# Redesigning an antibody Fv against an Arcicella killer protein

The target was the plasmid maintenance system killer protein from Arcicella: MIVEFISEELLNLYVGNQKGKPKFQESVLRQYRKVIDLMLSVESIADLRQFKSLNLHALERELVGKFAVRVNMKYRIVFSLIEDEIQIEGILVEDLTDYH

The starting antibody Fv, with its heavy (H:) and light (L:) chains each numbered sequentially, was: VH: DVQLQESGPSLVKPSQTLSLTCSVTGDSISSLYLSWIRKFPGNRLEYMGYVDSYDEAYYNPSLKSRISITRDTSKNQYYLDLNSVTTEDTATYYCANRYGRYWGQGTLVTVSA VL: DIVLTQSPATLSVTPGNSVSLSCRASQSIRNSLHWYQQKSHESPRLLIKYTSKLESGIPSRFSGSGSGTDFTLSINSVETEDFGMYFCQQRIIIQVTFGGGTKLEIK

Computed backbone of the complex, before any changes:
Amino acid sequence: MIVEFISEELLNLYVGNQKGKPKFQESVLRQYRKVIDLMLSVESIADLRQFKSLNLHALERELVGKFAVRVNMKYRIVFSLIEDEIQIEGILVEDLTDYH
Amino acid sequence: DVQLQESGPSLVKPSQTLSLTCSVTGDSISSLYLSWIRKFPGNRLEYMGYVDSYDEAYYNPSLKSRISITRDTSKNQYYLDLNSVTTEDTATYYCANRYGRYWGQGTLVTVSA
Amino acid sequence: DIVLTQSPATLSVTPGNSVSLSCRASQSIRNSLHWYQQKSHESPRLLIKYTSKLESGIPSRFSGSGSGTDFTLSINSVETEDFGMYFCQQRIIIQVTFGGGTKLEIK
């Protein structure tokens, strides 16, 4: 799938070009990058749902229209869907945050 | 097929609000993410922002204090409001889908005393 | 901001010859580099998406290549209808940016 990032900070966490003091342990960043690589490698959200360890689920209330996937026991990636074309699905990565 | 058309004033005075409308017609417009882009004299393009199908807007940080992008789904219309304009906001304004396949014809807005 | 630098600013070519236009990003944008053409008095037209994917209806003489920070738009056997402005765009982050443009003109 297509993957885009809401901020330069989230992009830099993926490419390994972080500025300033680290916000996340290297193990969290390694898993973040691994999940992003998986998103890039699949063709649809349905394909991504087949990876049970990700715990892909829709969010509710003020986050309706957004989704989350698991990074580890503490962190998740929050994202929304973007449509490039009728036949191409994409993801906008919006946050790497703890479970609340 | 999707068609976009910008409308609004061609002349706005400094310190006023520039308000533009994008009217959308054609097939399959329910999931359209609508963007505003402007072209300055000298051929520089600036992406202004977009609004998604959940009415959440995403703005260029350089404009965030002055810009509002909204929509009315019952009219298939999208709106740009840019507050406190100066002569540096003189540009041709386009609406386009986020992925750049569909563009309006553009409308020149001159900001002049 | 992710800055896109296009070169050259102006490129003069005789129809039938081939050209290459450069776009360089200030940081890696992976493959999220898109090319637009804008002729006089027209709206921008998407040519190439995601570095190398040709948009539907665009002639096959247009092609794109590159990755990371360095990208190229190539036009094989330029036709008279190809003269105009060319812009690169990145969409890897929500703050979309455009390059400054390359003017393709007749030699």
């Amino acid at each position: 799938m297509i993957v885009e990032f809401i901020s330069e900070e989230l992009l830099n966490l993926y490419v390994g070009n972080q500025k300033g003091k680290p916000k996340f342990q290297e193990s969290v960043l390694r898993q973040y990058r691994k999940v992003i690589d998986l998103m890039l490698s699949v063709e649809s959200i349905a394909d991504l749902r087949q990876f049970k360890s990700l715990n892909l689920h829709a969010l509710e209330r003020e986050l309706v229209g957004k989704f989350a996937v698991r990074v580890n026991m503490k962190y998740r990636i929050v994202f929304s869907l973007i449509e490039d074309e009728i036949q191409i699905e994409g993801i906008l990565v919006e946050d790497l945050t703890d479970y609340h | 097929d999707v068609q976009l058309q910008e409308s609004g004033p061609s002349l706005v005075k400094p310190s006023q609000t520039l308000s533009l409308t994008c009217s959308v017609t054609g097939d399959s417009i329910s999931s359209l993410y609508l963007s505003w882009i402007r072209k300055f004299p000298g051929n520089r393009l600036e992406y202004m922002g977009y609004v998604d199908s959940y009415d959440e807007a995403y703005y260029n940080p350089s404009l965030k204090s002055r810009i509002s992008i909204t929509r009315d789904t019952s009219k298939n219309q999208y709106y740009l409001d840019l507050n406190s304009v100066t002569t540096e906001d003189t540009a041709t304004y386009y609406c386009a889908n986020r992925y750049g396949r569909y563009w309006g014809q553009g409308t020149l807005v001159t900001v002049s005393a | 901001d992710i800055v896109l630098t296009q070169s050259p600013a102006t490129l003069s070519v005789t129809p039938g010859n081939s050209v290459s236009l450069s776009c360089r990003a200030s940081q890696s944008i992976r493959n999220s580099l898109h090319w637009y053409q804008q002729k006089s008095h027209e709206s921008p037209r998407l040519l190439i998406k995601y570095t190398s994917k040709l948009e539907s209806g665009i002639p096959s003489r247009f092609s794109g290549s590159g990755s990371g920070t360095d990208f190229t738009l190539s036009i094989n056997s330029v036709e008279t209808e190809d003269f105009g402005m060319y812009f690169c765009q990145q969409r890897i982050i929500i703050q979309v940016t455009f390059g400054g443009g390359t003017k393709l003109e007749i030699k």

Every structure here, and every gain, loss or tie in binding, was a computational estimate rather than a measurement.

Variant 1. With H:Tyr50→Trp and L:Ile94→Asp, the binder was predicted to perform far worse than the starting design, which remained the baseline. In CDR-L3, L:Ile94 had made a backbone hydrogen bond with target Phe5 and rested against target Ile6, while H:Tyr50 in CDR-H2 only grazed target Leu92. The variant could not be placed reliably. A charge beside a hydrophobic strand or an oversized ring could have been responsible.

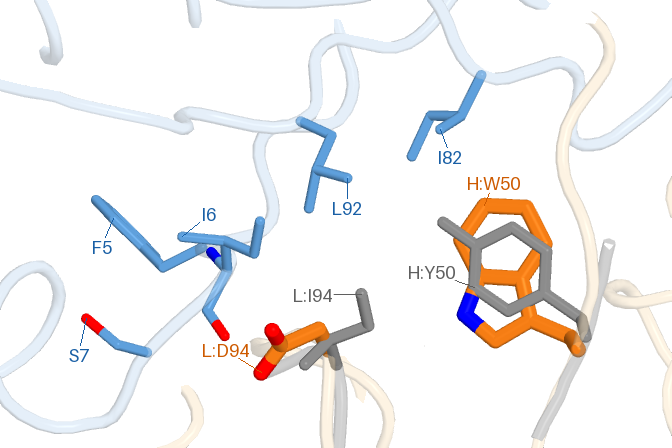
L:Ile94→Asp and H:Tyr50→Trp are overlaid on the earlier pose near target Phe5, Ile6 and Leu92, with old side chains gray, new ones orange and target residues blue. Only one of the repeated predictions is pictured each time, with dashes for its possible hydrogen bonds; only those that persist from model to model count as bonds in the text.

Variant 2. For L:Ile94→Ser, the computed result was tighter binding. Serine kept both the backbone bond to target Phe5 and the contact with target Ile6, while L:Arg30 lost touch with target Tyr14. The contacts did not explain the gain, though a smaller side chain may have fitted more easily against the target's strand. This became the baseline.

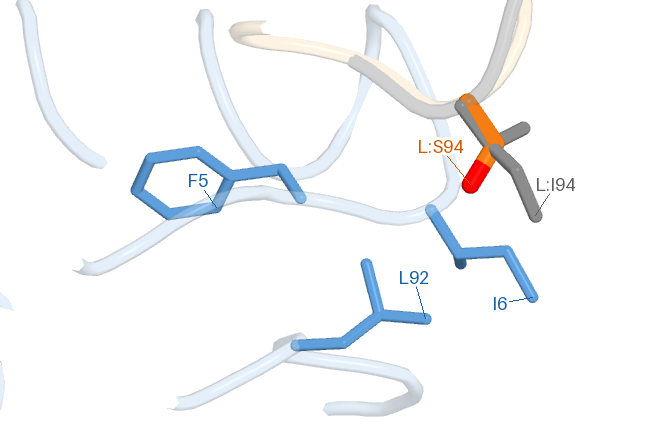
L:Ile94→Ser is shown beside target Phe5, Ile6 and Leu92.

Variant 3. As for L:Ile93→Thr, the binder was expected to hold the target far more loosely. This CDR-L3 isoleucine had nestled against target Ser7, Glu8 and Leu11, where a loop runs into a helix. No dependable model of the new complex emerged, but the smaller, more polar threonine probably offered too little hydrophobic surface. Isoleucine stayed.

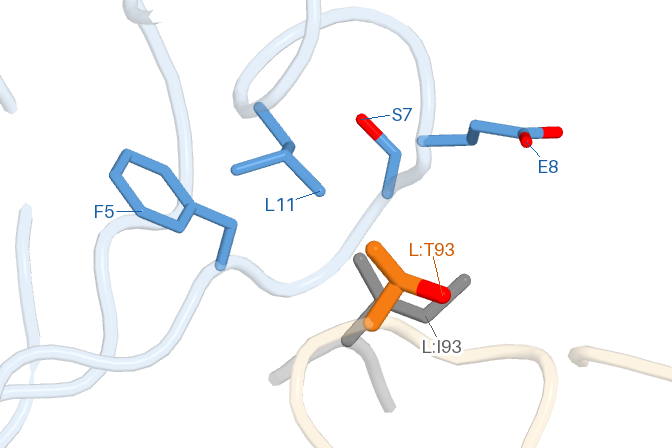
L:Ile93→Thr appears with target Phe5, Ser7, Glu8 and Leu11.

Variant 4. In the case of H:Ser53→Lys, predicted binding was essentially unaffected. The CDR-H2 serine had no consistent partner, and lysine merely brushed target Glu83. Opposite charges came close without forming a salt bridge, which may be why little changed. The replacement was not kept.

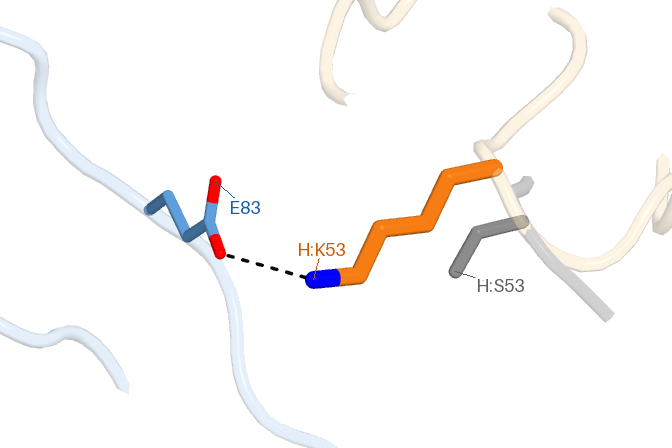
H:Ser53→Lys is drawn near target Glu83.

Variant 5. With H:Tyr50→Ser, the modelled binder performed like the baseline. The faint contact with target Leu92 disappeared. Elsewhere, H:Ser53 and H:Tyr54 gained hydrogen bonds to target Glu83 as H:Tyr99 left it, and H:Leu32 met target Glu85. The ring at H:50 seemed dispensable, but the baseline stood.

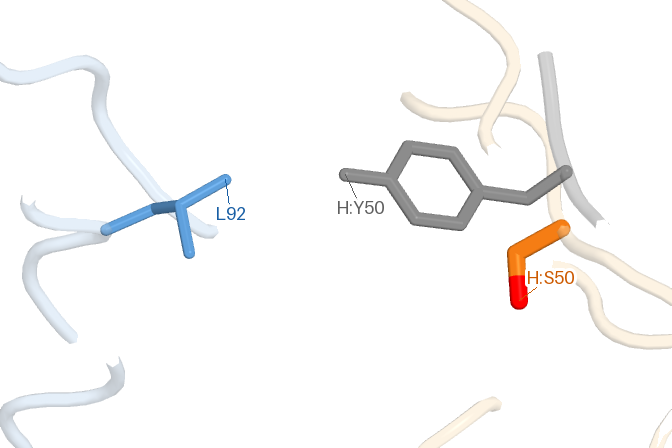
H:Tyr50→Ser is shown with target Leu92.

Variant 6. L:Ser94→Thr left computed binding about the same. Threonine preserved the contacts with target Phe5 and Ile6, added a hydrogen bond to the latter's backbone and reached target Leu92. The heavy chain traded contacts too, with H:Tyr58 meeting target Ile6 and H:Tyr54 leaving target Gly65, among other shifts. The extra local interactions brought no net benefit, and serine stayed.

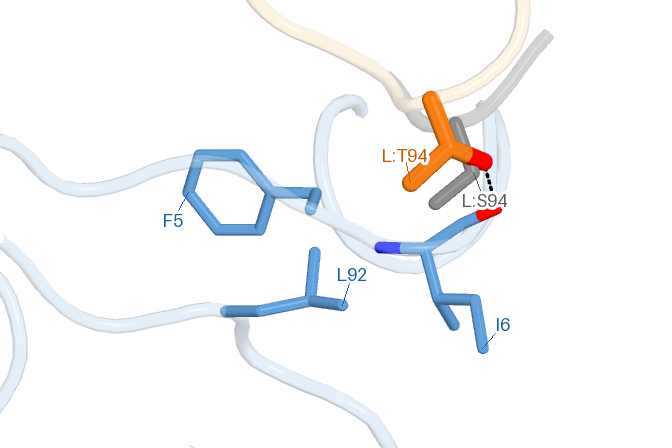
L:Ser94→Thr appears beside target Phe5, Ile6 and Leu92.

Variant 7. Carrying L:Gln27→Asn, the binder was predicted to grip the target more tightly. The CDR-L1 glutamine had hydrogen-bonded to target Glu8. Asparagine kept that partner and added target Asn12, a helical turn further on, while H:Arg98 settled against target Ile82. The shorter amide apparently suited the spacing of this polar helix face, and the variant became the baseline.

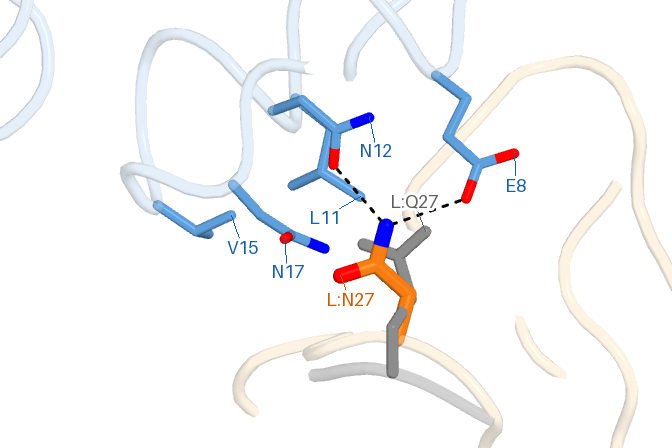
L:Gln27→Asn is drawn with target Glu8, Leu11, Asn12, Val15 and Asn17.

Variant 8. With L:Tyr50→Phe, modelled binding hardly moved. The CDR-L2 ring still lay against target Ile2, but without its hydroxyl it lost both the hydrogen bond and the packing with target Asp84. Salt bridges from H:Glu56 to target Lys66 and from L:Lys49 to target Glu85 also went, while H:Tyr102 gained a hydrogen bond to that glutamate. These polar contacts looked exchangeable. Tyrosine was retained.

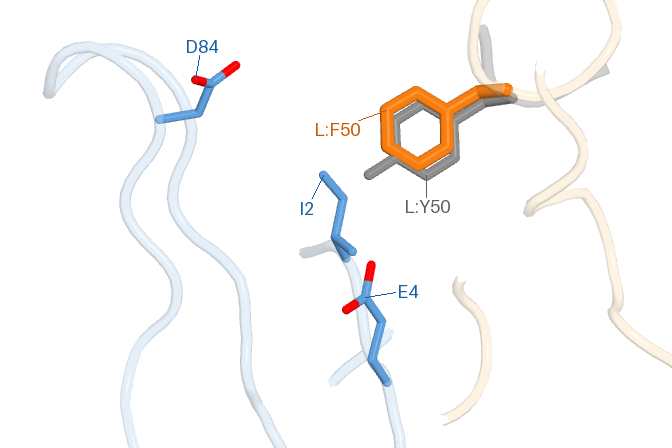
L:Tyr50→Phe is shown near target Ile2, Glu4 and Asp84.

Variant 9. Assessed together, H:Arg101→Tyr and L:Ser94→Gly fell far below the baseline in predicted binding. H:Arg101 in CDR-H3 had formed a salt bridge with target Glu85, and L:Ser94 had paired with the backbone of target Phe5. No trustworthy pose was found. Tyrosine removed a charge and glycine may have loosened CDR-L3, but their effects could not be separated. Both were dropped.

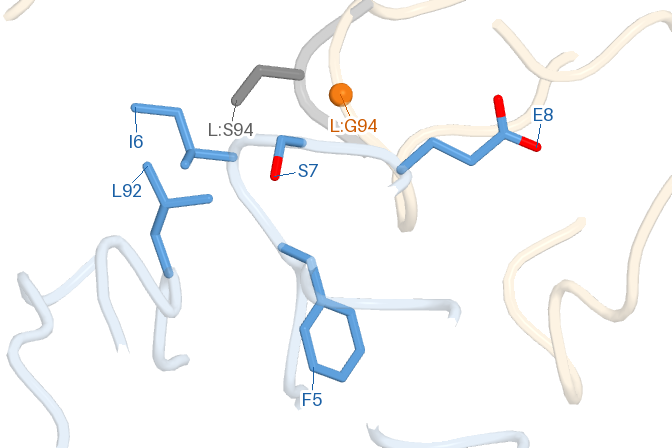
L:Ser94→Gly is overlaid on the earlier pose near target Phe5, Ile6 and Leu92.

Variant 10. For H:Tyr33→Trp, computed binding was largely unaltered. In CDR-H1, tryptophan kept tyrosine's contact with target Ile82 and reached target Leu92, but gave up a hydrogen bond to the backbone of target Leu81. Target Glu85 exchanged its salt bridges to H:Arg101 and L:Lys49 for contacts with H:Tyr102. Gains and losses plausibly cancelled, and the baseline held.

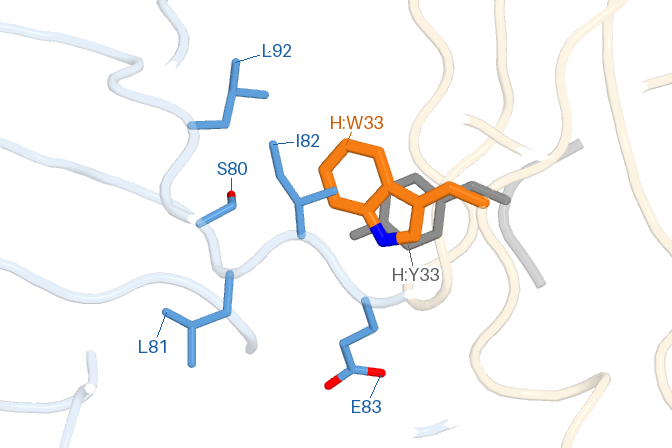
H:Tyr33→Trp appears with target Leu81, Ile82, Glu83 and Leu92.

Variant 11. Given H:Ile29→Val and L:Ile93→Thr, the binder was expected to bind far more loosely. Neither residue at H:29, in CDR-H1, engaged the target steadily. L:Thr93 still touched target Ser7 and Leu11 but lost target Glu8, and new contacts with target Ile6 elsewhere did not compensate. Threonine had been costly alone in variant 3, making it the likely cause. Neither replacement was kept.

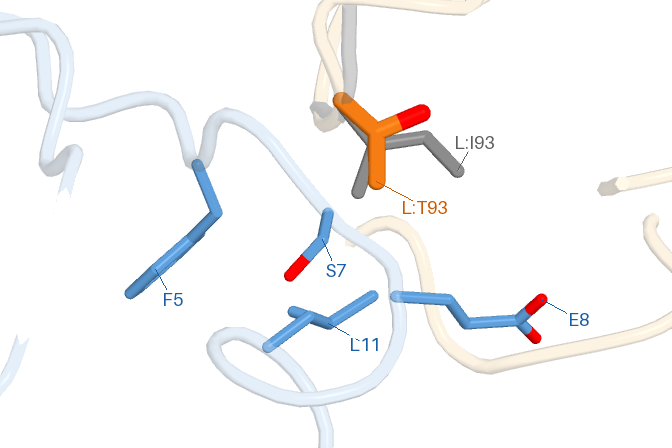
L:Ile93→Thr is drawn beside target Phe5, Ser7, Glu8 and Leu11.

Variant 12. H:Arg101→Lys had no clear effect on predicted binding. Lysine took over the salt bridge with target Glu85, suggesting that either long, positive side chain could serve beside this acidic loop. The baseline kept arginine.

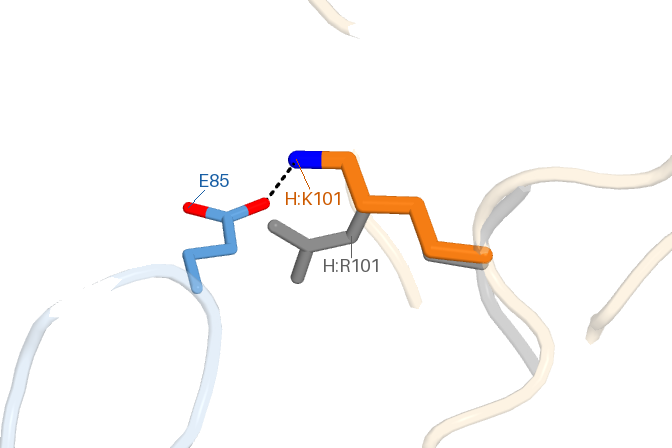
H:Arg101→Lys is shown with target Glu85.

Variant 13. With H:Tyr54→Ser, the binder was predicted to roughly match the baseline. The CDR-H2 tyrosine had leaned on target loop residues Val64 and Gly65, whereas serine made no lasting contact. That packing apparently contributed little. The replacement was set aside.

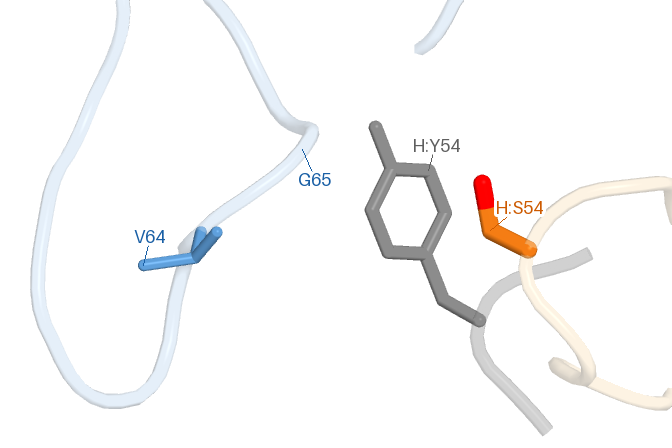
H:Tyr54→Ser appears near target Val64 and Gly65.

Variant 14. The calculation for L:Ser94→Val gave much the same binding. Valine maintained the contacts with target Phe5 and Ile6 and, like threonine, reached target Leu92. Among other shifts, L:Ser28 met target Val15 and H:Tyr54 left target Val64 and Gly65. A hydroxyl thus seemed unnecessary at L:94, so serine's advantage over isoleucine was more likely one of size. Serine remained.

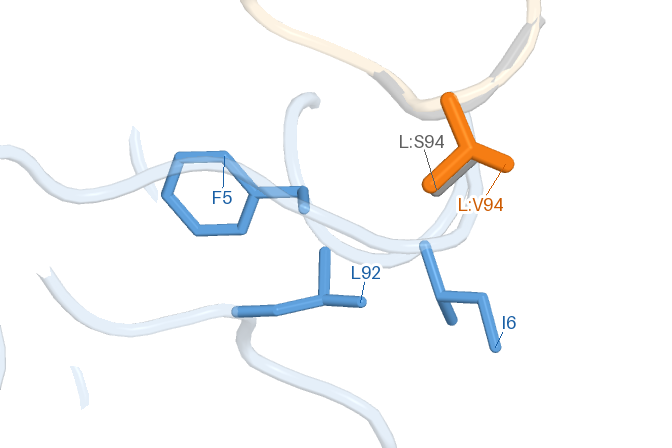
L:Ser94→Val is drawn with target Phe5, Ile6 and Leu92.

Variant 15. As for H:Tyr54→Glu, the binder was modelled to bind about as well as the baseline. Like serine, glutamate gave up target Val64 and Gly65 without finding a stable partner. This position appeared tolerant of both size and charge, and the baseline was unchanged.

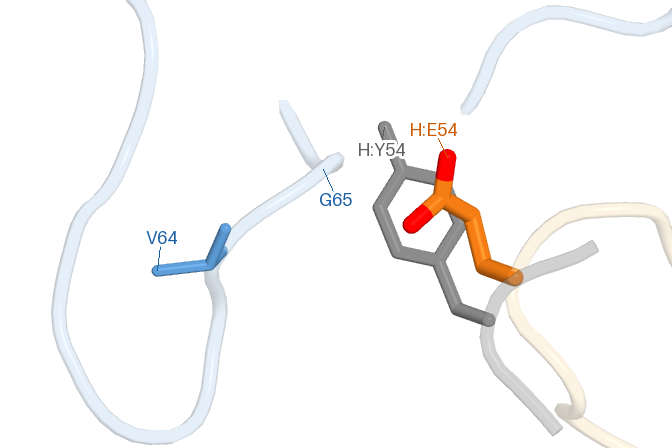
H:Tyr54→Glu is shown beside target Val64 and Gly65.

Variant 16. With L:Ile93→Trp, predicted binding suffered badly. Isoleucine had fitted against target Ser7, Glu8 and Leu11, and the tryptophan variant yielded no reliable complex. The bulky ring probably could not fit there. Alongside the threonine results, this suggested that shape mattered as well as hydrophobicity. Isoleucine stayed.

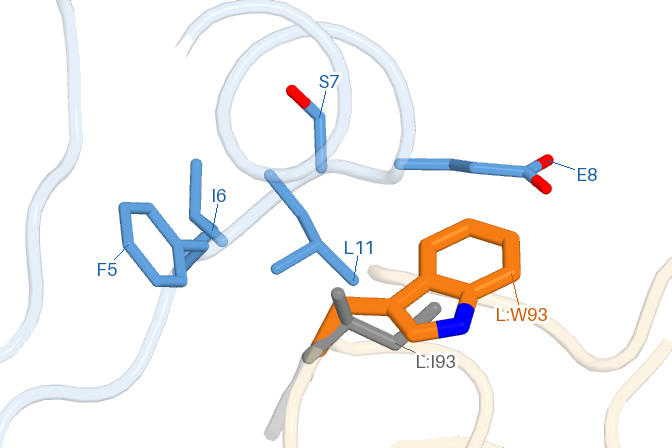
L:Ile93→Trp appears with target Phe5, Ile6, Ser7, Glu8 and Leu11.

Variant 17. Assessed as a pair, H:Tyr50→His and H:Glu56→Asp were predicted to perform like the baseline. Both sat in CDR-H2. Histidine lost the glancing contact with target Leu92, and the shorter aspartate only skimmed target Lys66, with which glutamate had formed a salt bridge. Target Glu85 also parted from L:Lys49 and L:Glu55 and met H:Tyr102. The lost salt bridges again looked optional. Neither replacement was adopted.

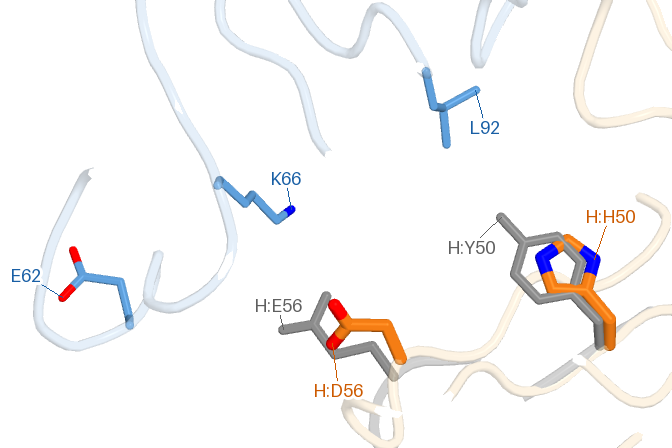
H:Glu56→Asp and H:Tyr50→His are drawn near target Glu62, Lys66 and Leu92.

Variant 18. For L:Arg30→Leu with L:Arg91→Ser, the computed result was tighter binding. In CDR-L1, L:Arg30 had touched target Leu40, whereas leucine lay against target Tyr14, a natural partner for a hydrophobic side chain. In CDR-L3, the salt bridges from L:Arg91 to target Glu4 and Asp84 gave way to a serine hydrogen bond with target Glu4, which L:Ser32 now bonded as well. Target Glu85 exchanged its neighbours L:Lys49 and the like-charged L:Glu55 for H:Tyr102. Better packing or less crowding may have outweighed the lost charge pairs, but neither replacement was tested alone. Both were kept.

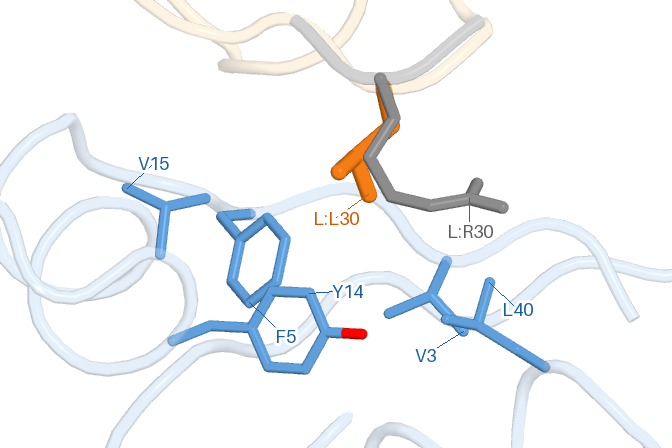
L:Arg30→Leu is shown with target Val3, Phe5, Tyr14, Val15 and Leu40.

The best design overall was variant 18, which combined L:Gln27→Asn, L:Arg30→Leu, L:Arg91→Ser and L:Ile94→Ser. Its interface was confidently modelled, and it was predicted to bind far better than the start.

Its sequence was: VH: DVQLQESGPSLVKPSQTLSLTCSVTGDSISSLYLSWIRKFPGNRLEYMGYVDSYDEAYYNPSLKSRISITRDTSKNQYYLDLNSVTTEDTATYYCANRYGRYWGQGTLVTVSA VL: DIVLTQSPATLSVTPGNSVSLSCRASNSILNSLHWYQQKSHESPRLLIKYTSKLESGIPSRFSGSGSGTDFTLSINSVETEDFGMYFCQQSIISQVTFGGGTKLEIK

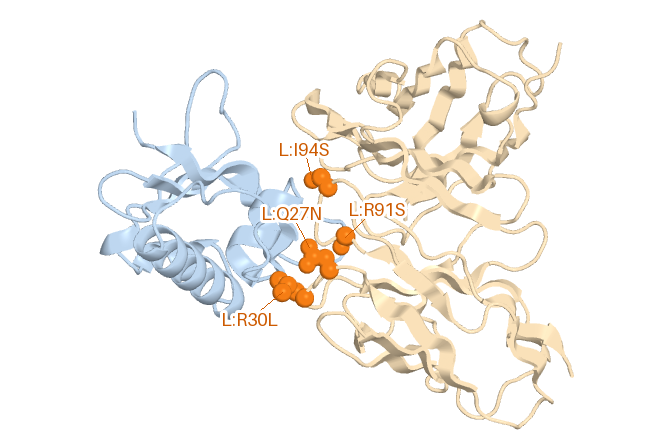
The whole final complex shows the target in pale blue and the binder in pale orange, with side chains that differ from the start as orange spheres.

Against this target, the predictions favored a CDR-L3 laid along the strand around target Phe5, held by backbone hydrogen bonds from L:Ile92 and L:Ser94. Between them, L:93 did best with isoleucine, a medium-sized hydrophobic side chain set against target Ser7, Glu8 and Leu11. L:94 suited a compact residue, with serine, threonine and valine about equal. Along the target's helix, the short amide of L:Asn27 was favored for linking Glu8 and Asn12. A hydrophobic L:Leu30 by target Tyr14 and a small, polar L:Ser91 by target Glu4 were favored as a pair.

The heavy chain supplied a positive H:Arg98 for target Glu4 and an aromatic H:Tyr99 for target Ile82 and Asp84, though neither was varied, and nor was L:Ile92. H:101 accepted arginine or lysine. Replacements confined to CDR-H2 made little predicted difference, even when they removed contacts.

The predictions argued most clearly against threonine or tryptophan at L:93. They also warned against aspartate or glycine at L:94, with less certainty, because those were tried only alongside H:Tyr50→Trp and H:Arg101→Tyr, respectively.